# Substitutions in a minibinder against a HigA antitoxin

The target is a HigA family addiction module antitoxin from Bilophila: MRVRTHPGEILLKEFLKPMYITPHALAIALGVPATSIADIVHQRRAATADTAAQLSRYFGTKPDFWLNLQSAHDISAAERDKAAEL

The starting binder is: DEDEDEEDDEDEDERRERIKARYERQIRRFGRLYDRFSGDEDIDRDQILLMNEIELLLIRVRARILEGRDPEEIEELLDEAEEAIDELAAQ

Modelled complex:
């Protein structure tokens, strides 16, 4: 399996789009800066523990869901880079 | 005669209701397993990854139900989720 999907893609494709929620509307609902959600969705940064907890409460996921996704993505990317090296 | 399966097209609403029921059962089943394993001091990394994979699969099922995707596609995802849940339950 290749690099695991970034949490930002999961948030966009599996939550926001099917529920017709924009990143901006989510940021308002969570009370966080709009740039925080946009940066996660565009995979420019990882969700912080605080934002991950807010996402879990808002969407009803298990509390560790988002950070475990991030960890799985990061580990799989590191394993791919190791396999591509000598 | 109520179980005659003549055309899948005609039974799509019933098929979609069965899919929702399967999904809801697996959500409840996973919730119980998650609670059990999250309290276990001996939980290992592979079990954490499996639980995260299960939750992602169930979320993907929900998304496709909401989007009205083809029932066969949703059933295949549910089969994958159920297999992963069975794997976790066997531990």
């Amino acid at each position: 399996m290749r690099v695991r999907t970034h949490p930002g893609e999961i948030l966009l494709k599996e939550f926001l789009k099917p529920m017709y929620i924009t990143p901006h509307a989510l940021a308002i609902a969570l009370g966080v800066p709009a740039t925080s959600i946009a940066d996660i969705v565009h995979q420019r940064r990882a969700a912080t523990a605080d934002t991950a907890a807010q996402l879990s409460r808002y969407f009803g996921t298990k509390p560790d869901f988002w950070l475990n996704l991030q960890s799985a993505h990061d580990i799989s990317a590191a394993e791919r880079d190791k396999a591509a090296e000598l | 005669d109520e179980d005659e399966d003549e055309e899948d097209d005609e039974d799509e609403d019933e098929r979609r209701e069965r899919i929702k029921a399967r999904y809801e059962r697996q959500i409840r089943r996973f919730g119980r397993l998650y609670d059990r394993f999250s309290g276990d001091e001996d939980i290992d990394r592979d079990q954490i990854l499996l639980m995260n994979e299960i939750e992602l699969l169930l979320i993907r099922v929900r998304a496709r139900i909401l989007e009205g995707r083809d029932p066969e596609e949703i059933e295949e995802l549910l089969d994958e989720a159920e297999e992963a849940i069975d794997e976790l339950a066997a531990q």

All structures and binding effects here, however plausible, are computed and not measured.

## Phenylalanine 30 to glutamate, isoleucine 59 to leucine, arginine 60 to asparagine, alanine 63 to isoleucine

The starting binder is the first template. Its Phe30 lies against target Lys62, Ile59 against target Phe15 and Phe65, and Ala63 against target Glu14 and Pro18, while Arg60 forms a salt bridge with that glutamate. How does this variant compare?

Prediction: It ranks far lower, with no reliable pose. Asparagine cannot keep the salt bridge, and isoleucine may crowd the space that alanine fits.

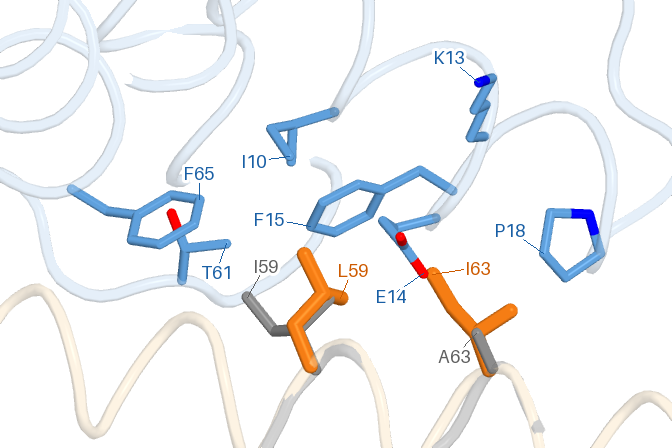
Isoleucine 59 to leucine and alanine 63 to isoleucine, overlaid on the template pose near target Glu14, Phe15 and Pro18, with old side chains gray, new ones orange and target residues blue. In every panel, a dashed line is a polar contact in that particular model; some don't hold up in repeat predictions, and the text doesn't count them.

## Arginine 60 to histidine, arginine 62 to asparagine, leucine 66 to isoleucine

In the binder's second helix, Arg60 pairs with target Glu14, while Arg62 and Leu66 only graze the target around Met19. What do these substitutions do?

Prediction: They are expected to hurt badly, and the binder's placement becomes uncertain. Histidine, shorter and mostly neutral, is probably a poor partner for the glutamate.

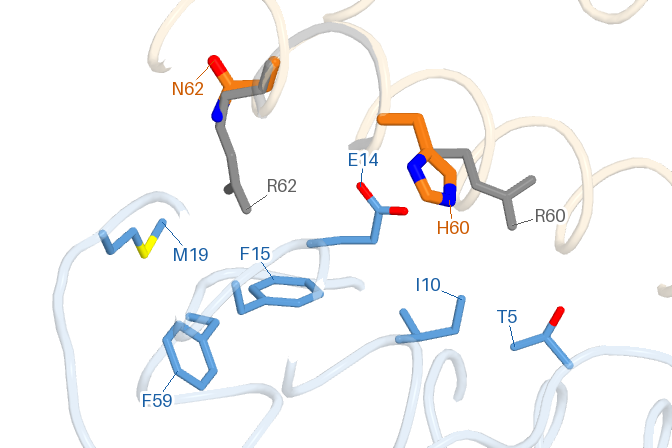
Arginine 60 to histidine and arginine 62 to asparagine, overlaid near target Glu14, Phe15 and Met19.

## Tyrosine 34 to phenylalanine, leucine 56 to alanine, arginine 62 to isoleucine, glutamate 67 to glutamine

Binder Tyr34, in the first helix, rests on target Lys62 and hydrogen-bonds to target Asp64. Leu56 covers target Ile10 and Phe65, Arg62 is peripheral, and Glu67 meets target Pro18. What follows?

Prediction: The modelled interaction gets much weaker, without a dependable pose. Losing both the tyrosine hydroxyl and the leucine's hydrophobic bulk may explain it.

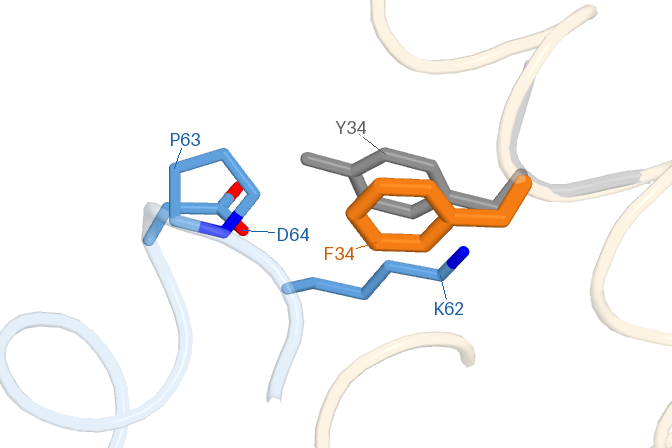
Tyrosine 34 to phenylalanine, overlaid near target Lys62, Pro63 and Asp64.

## Phenylalanine 30 to tyrosine, tyrosine 34 to tryptophan, isoleucine 48 to valine, glutamate 55 to serine

Binder Phe30, Tyr34 and Glu55 all contact target Lys62, with Glu55 hydrogen-bonding to its backbone. Ile48 brushes target Asn68. How does the variant fare?

Prediction: It is predicted to bind far more weakly, and no clear pose emerges. Serine is probably too short to reach that backbone, and larger rings may not fit beside the lysine.

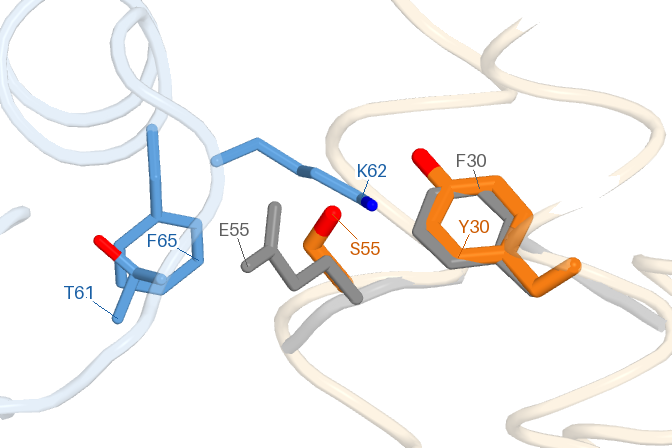
Glutamate 55 to serine and phenylalanine 30 to tyrosine, overlaid near target Thr61, Lys62 and Phe65.

## Aspartate 13 to glutamine, glycine 31 to aspartate, isoleucine 48 to threonine, glutamate 53 to aspartate

Binder Gly31 and Ile48 lightly touch target Lys62 and Asn68, respectively. Asp13 and Glu53 make no lasting contact. What is the effect?

Prediction: The variant ranks higher and becomes the template. Asp31 forms a salt bridge with target Lys62, and Asp53 with target Arg4, although Glu55 stops leaning on target Thr61. Gln13 and Thr48 add no contacts, so the new charge pairs are the likeliest source of the gain.

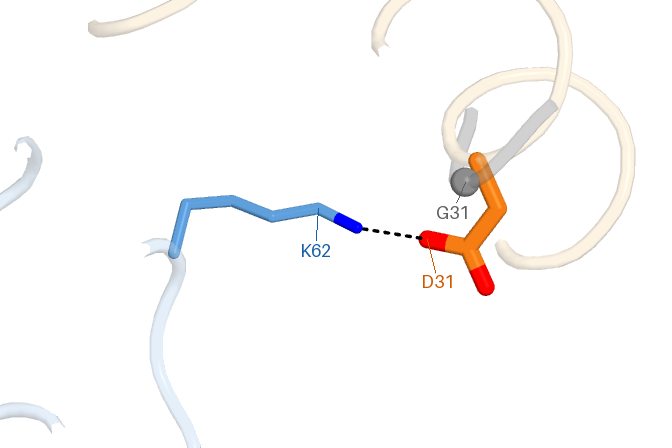
Glycine 31 to aspartate beside target Lys62.

## Tyrosine 34 to histidine, arginine 45 to asparagine, leucine 56 to isoleucine

Binder Tyr34 hydrogen-bonds to target Asp64, Arg45 skims the target around Ile75, and Leu56 sits on target Ile10 and Phe65. What happens?

Prediction: The substitutions are predicted to weaken binding greatly. His34 keeps target Lys62 but loses Asp64, Asn45 makes no stable contact, and Ile56 trades target Ile10 for Leu69. Binder Asn52 also loses its hydrogen bond to the target Phe65 backbone, suggesting that modest shape changes disturb neighbouring contacts.

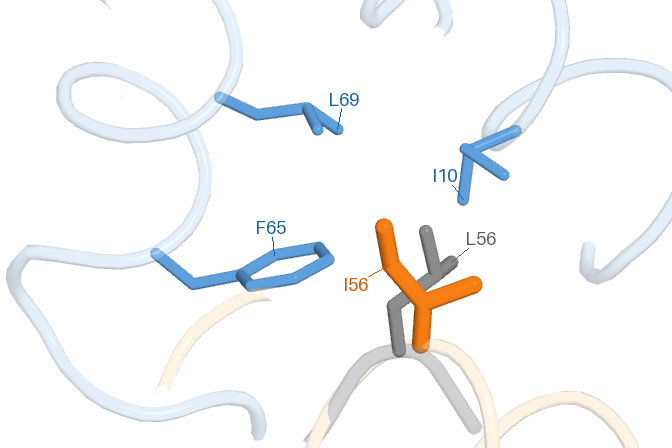
Leucine 56 to isoleucine among target Ile10, Phe65 and Leu69.

## Aspartate 31 to glutamate, leucine 49 to isoleucine, leucine 56 to methionine, alanine 63 to glutamate

Binder Asp31 pairs with target Lys62, and Leu49 grazes target Ala72. Leu56 contacts target Ile10 and Phe65, and Ala63 target Glu14 and Pro18. Where does this variant rank?

Prediction: It ranks much lower and cannot be placed reliably. Glu63 would bring bulk and a like charge close to target Glu14, which is one possible cause.

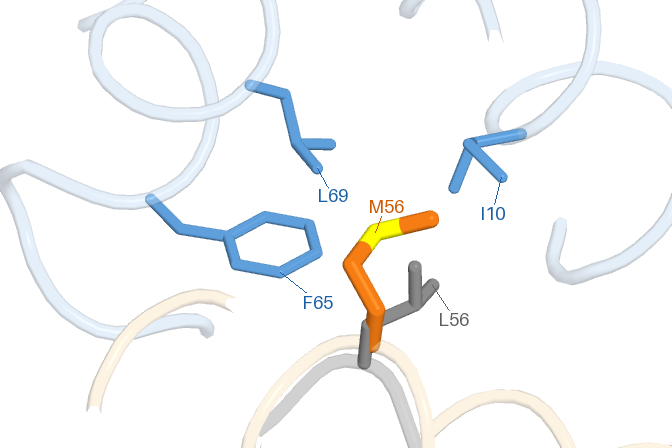
Leucine 56 to methionine, overlaid near target Ile10, Phe65 and Leu69.

## Aspartate 31 to asparagine, tyrosine 34 to aspartate, arginine 62 to alanine, alanine 63 to proline

Binder Asp31 and Tyr34 engage target Lys62, and the tyrosine also holds target Asp64. Arg62 skims target Phe15, while Ala63 nestles against target Glu14 and Pro18. What is the result?

Prediction: Modelled binding is far weaker, and the pose is unresolved. Proline may distort the second helix, Asn31 lacks the salt bridge's charge, and Asp34 could repel target Asp64.

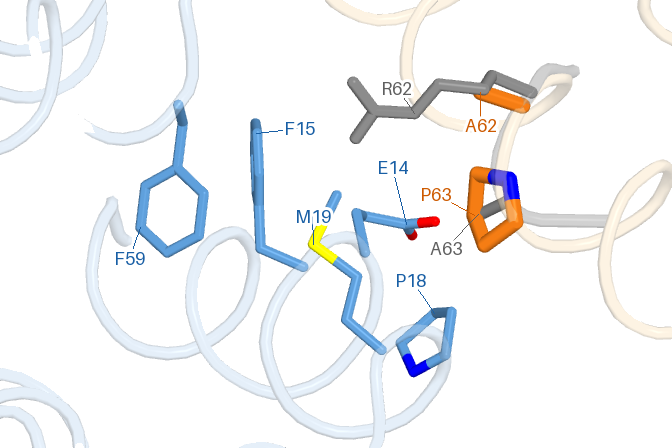
Alanine 63 to proline and arginine 62 to alanine, overlaid near target Glu14, Phe15 and Pro18.

## Lysine 20 to glutamate, leucine 49 to valine, glutamate 55 to glutamine

Binder Lys20 has no regular target partner, and Leu49 just reaches target Ala72. Glu55 lies on target Lys62 and Phe65, hydrogen-bonding to the lysine's backbone. Does the ranking move?

Prediction: The variant ranks lower. Gln55 keeps the glutamate's contacts, Val49 brushes target Arg4, and binder Asn52 shifts its packing from target Leu69 to Phe65. These small differences do not clearly explain the decline.

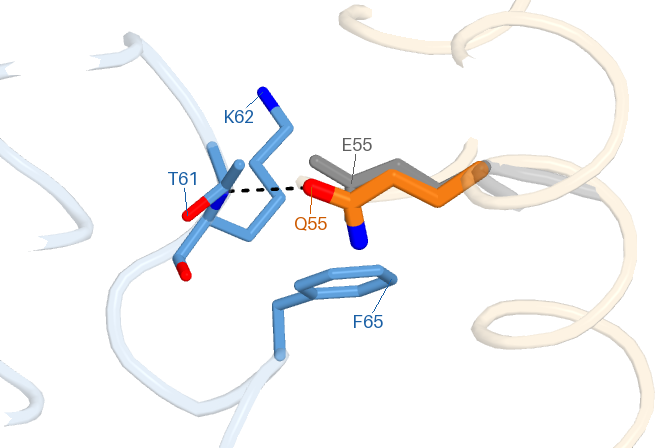
Glutamate 55 to glutamine beside target Thr61, Lys62 and Phe65.

## Aspartate 31 to glutamate, asparagine 52 to methionine, glutamate 67 to asparagine

Binder Asp31 pairs with target Lys62, Asn52 hydrogen-bonds to the target Phe65 backbone, and Glu67 rests on target Pro18. How does the interaction respond?

Prediction: It gets much weaker in the model. Met52 spreads over target Phe65, Asn68, Leu69 and Ala72 but loses the hydrogen bond. Glu31 drops the salt bridge, Phe30 leaves target Lys62, and Asn67 only grazes the target. Broader hydrophobic contact apparently cannot offset these losses.

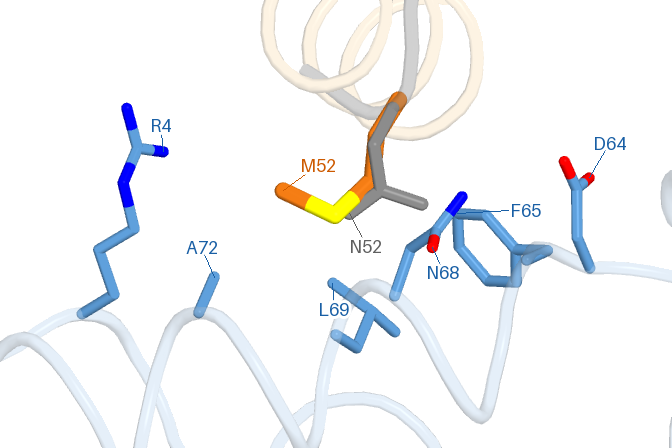
Asparagine 52 to methionine among target Phe65, Asn68, Leu69 and Ala72.

## Glutamate 55 to glutamine, leucine 56 to alanine, arginine 60 to tyrosine, arginine 62 to lysine

Binder Glu55 and Leu56 share target Phe65, Arg60 pairs with target Glu14, and Arg62 makes only glancing contact. What does this combination do?

Prediction: It is expected to hurt severely, leaving no trustworthy pose. Alanine probably leaves a hydrophobic gap, and tyrosine offers the glutamate no positive charge.

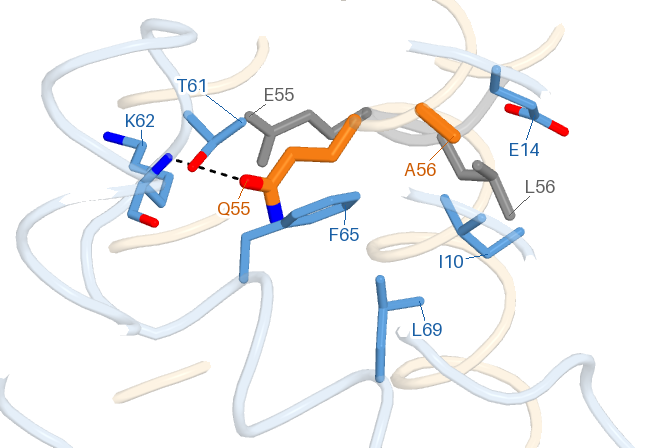
Glutamate 55 to glutamine and leucine 56 to alanine near target Ile10, Lys62 and Phe65.

## Isoleucine 54 to threonine, glutamate 55 to glutamine, glutamate 83 to aspartate

Binder Glu55 contacts target Lys62 and Phe65. Neither Ile54 nor Glu83, in the third helix, steadily touches the target. How does the variant compare?

Prediction: It is predicted to bind more tightly and is carried forward as the template. Gln55 preserves the old contacts, and Thr54 and Asp83 add none. Binder Asn52 exchanges packing on target Leu69 for Phe65 and gains a hydrogen bond to target Asn68, which may contribute. Gln55 also appears in lower-ranking variants, so it cannot take the credit alone.

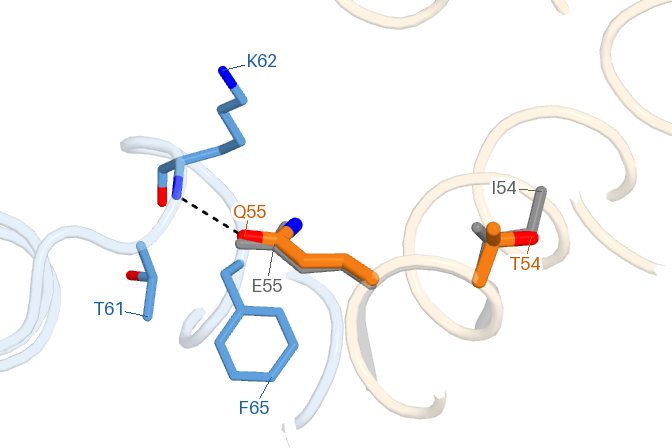
Glutamate 55 to glutamine and isoleucine 54 to threonine near target Thr61, Lys62 and Phe65.

## Arginine 62 to leucine, arginine 64 to lysine, leucine 66 to alanine

In this template, binder Arg62 leans on target Phe15, Arg64 forms a salt bridge with target Glu14, and Leu66 covers target Pro18 and Met19. What changes?

Prediction: The substitutions are predicted to weaken binding. None of the new residues holds a contact, and binder Ala63 and Glu67 also lose their packing, though Leu49 gains target Ala72. Shorter side chains seem to loosen this end of the helix.

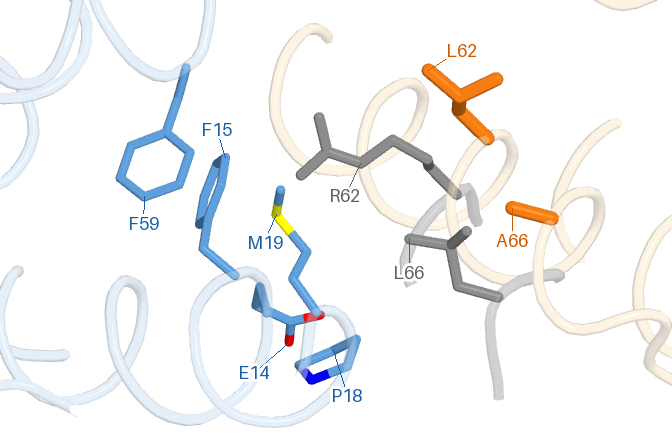
Arginine 62 to leucine and leucine 66 to alanine near target Phe15, Pro18 and Met19.

## Tyrosine 34 to glutamine, leucine 49 to asparagine, arginine 62 to leucine

Binder Tyr34 holds target Lys62 and Asp64, Leu49 lies against target Arg4, and Arg62 against target Phe15. What is the outcome?

Prediction: The variant ranks far lower, and the binder shifts. Gln34 and Asn49 make only faint contacts, Leu62 meets target Thr61, and binder Ile27 and Phe30 settle on target Phe65 as Asn52 loses it. The replaced side chains may help fix the binder's orientation.

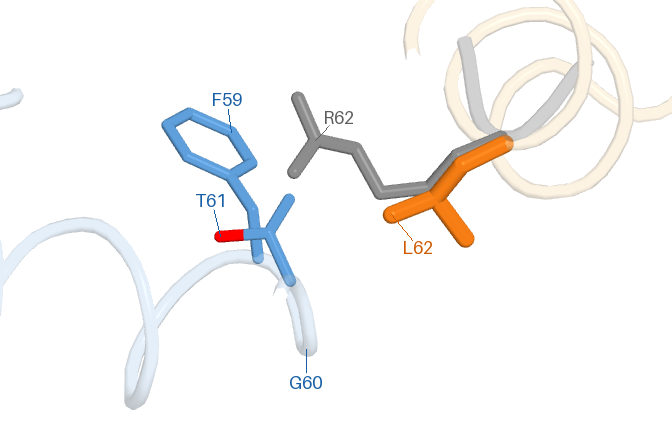
Arginine 62 to leucine near target Phe59, Gly60 and Thr61, with the template laid onto the new pose.

## Arginine 45 to glutamine, asparagine 52 to lysine, arginine 60 to tyrosine, glutamate 67 to aspartate

Binder Arg45 touches target Ile75, Asn52 hydrogen-bonds to target Phe65 and Asn68, Arg60 pairs with target Glu14, and Glu67 meets target Pro18. How does this set fare?

Prediction: The modelled interaction gets far weaker, with no settled arrangement. Lysine is unlikely to reproduce asparagine's short-reach hydrogen bonding, and Tyr60 cannot form the salt bridge.

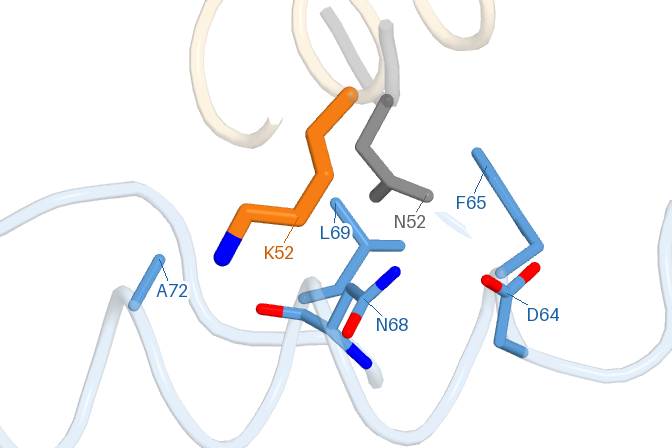
Asparagine 52 to lysine, overlaid near target Phe65, Asn68 and Leu69.

## Glutamine 55 to histidine, arginine 60 to alanine, arginine 64 to glutamine, glutamate 67 to proline

Binder Gln55 hydrogen-bonds to the target Lys62 backbone, both arginines pair with target Glu14, and Glu67 rests on target Pro18. What follows?

Prediction: The variant is predicted to bind much more weakly, and its position is uncertain. Target Glu14 loses its positive partners, and proline may disrupt the helix.

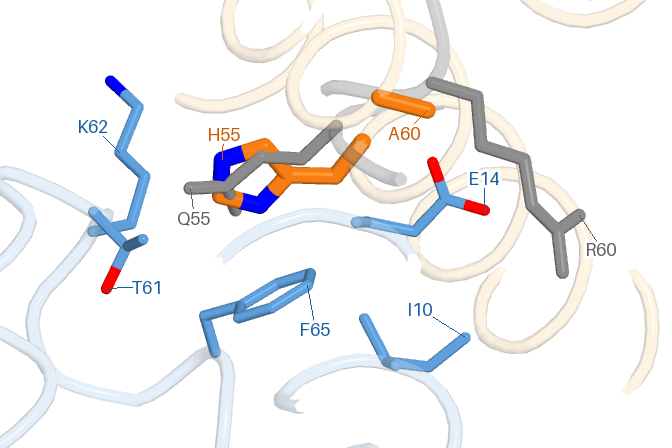
Glutamine 55 to histidine and arginine 60 to alanine near target Glu14, Lys62 and Phe65.

## Leucine 49 to tyrosine, leucine 56 to lysine, arginine 64 to glutamate

Binder Leu49 contacts target Arg4, Leu56 covers target Ile10 and Phe65, and Arg64 pairs with target Glu14. What is the effect?

Prediction: These substitutions are expected to hurt greatly, and no convincing pose remains. Lys56 would put a charge on a hydrophobic patch, while Glu64 probably turns attraction into repulsion.

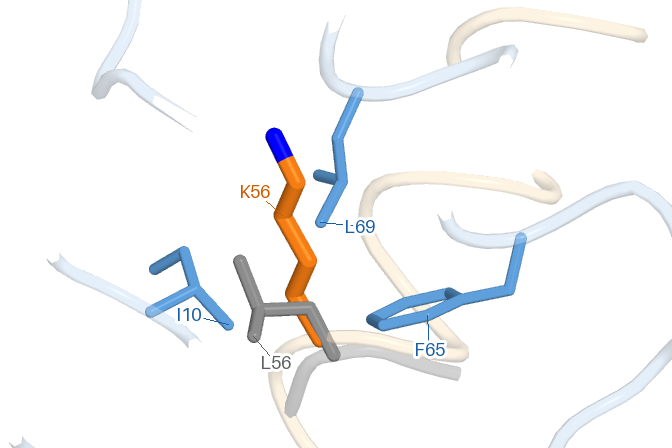
Leucine 56 to lysine, overlaid near target Ile10, Phe65 and Leu69.

## Aspartate 31 to isoleucine, asparagine 52 to leucine, arginine 60 to lysine

Binder Asp31 pairs with target Lys62 and Arg60 with target Glu14, while Asn52 hydrogen-bonds to target Phe65 and Asn68. Where does this variant stand?

Prediction: It ranks far lower and lacks a reliable pose. Isoleucine and leucine side chains cannot make those polar contacts, and lysine may not match arginine's reach.

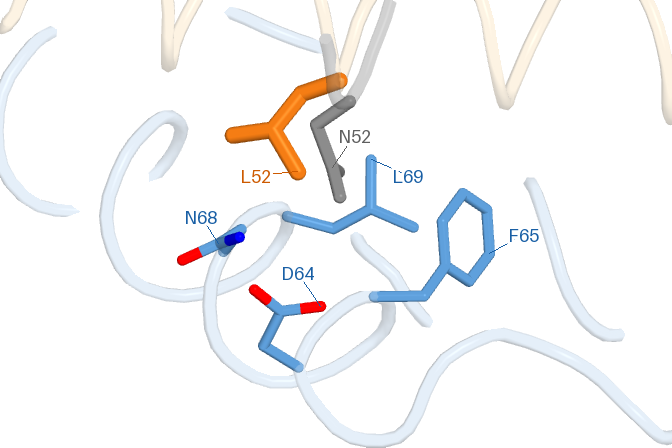
Asparagine 52 to leucine, overlaid near target Phe65, Asn68 and Leu69.

## The final design and what the target favors

The best design combines Gln13, Asp31, Thr48 and Asp53 with the later Thr54, Gln55 and Asp83. It ranks far higher than the starting binder, and its interface is modelled with confidence.

Its sequence is: DEDEDEEDDEDEQERRERIKARYERQIRRFDRLYDRFSGDEDIDRDQTLLMNDTQLLLIRVRARILEGRDPEEIEELLDEAEDAIDELAAQ

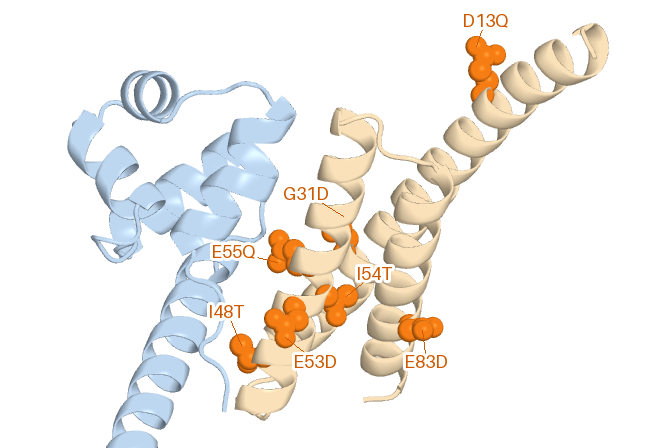
The final complex, with the target pale blue, the binder pale orange and side chains that differ from the start as orange spheres.

The predictions favor a hydrophobic centre bordered by matched polar groups, although substitutions always come in sets and no position is tested alone. Binder Leu56 and Ile59 cover target Ile10, Phe15 and Phe65. Small Ala63 fits against target Glu14 and Pro18, with Arg62, Leu66 and Glu67 extending the packing nearby.

Around that centre, the models favor arginines at binder positions 60 and 64 for target Glu14, and aspartates at 31 and 53 for target Lys62 and Arg4. Binder Phe30 and Tyr34 rest on that lysine, with the tyrosine hydrogen-bonding to target Asp64. Binder Asn52 and Gln55 supply amides that bond to the target backbone.

The predictions argue against shrinking, reshaping or charging binder Leu56, enlarging Ala63, trading Asn52 for a hydrophobic side chain, or putting proline in the second helix. Even conservative replacements for Tyr34, Asp31 or the Glu14-facing arginines appear only in variants that rank lower.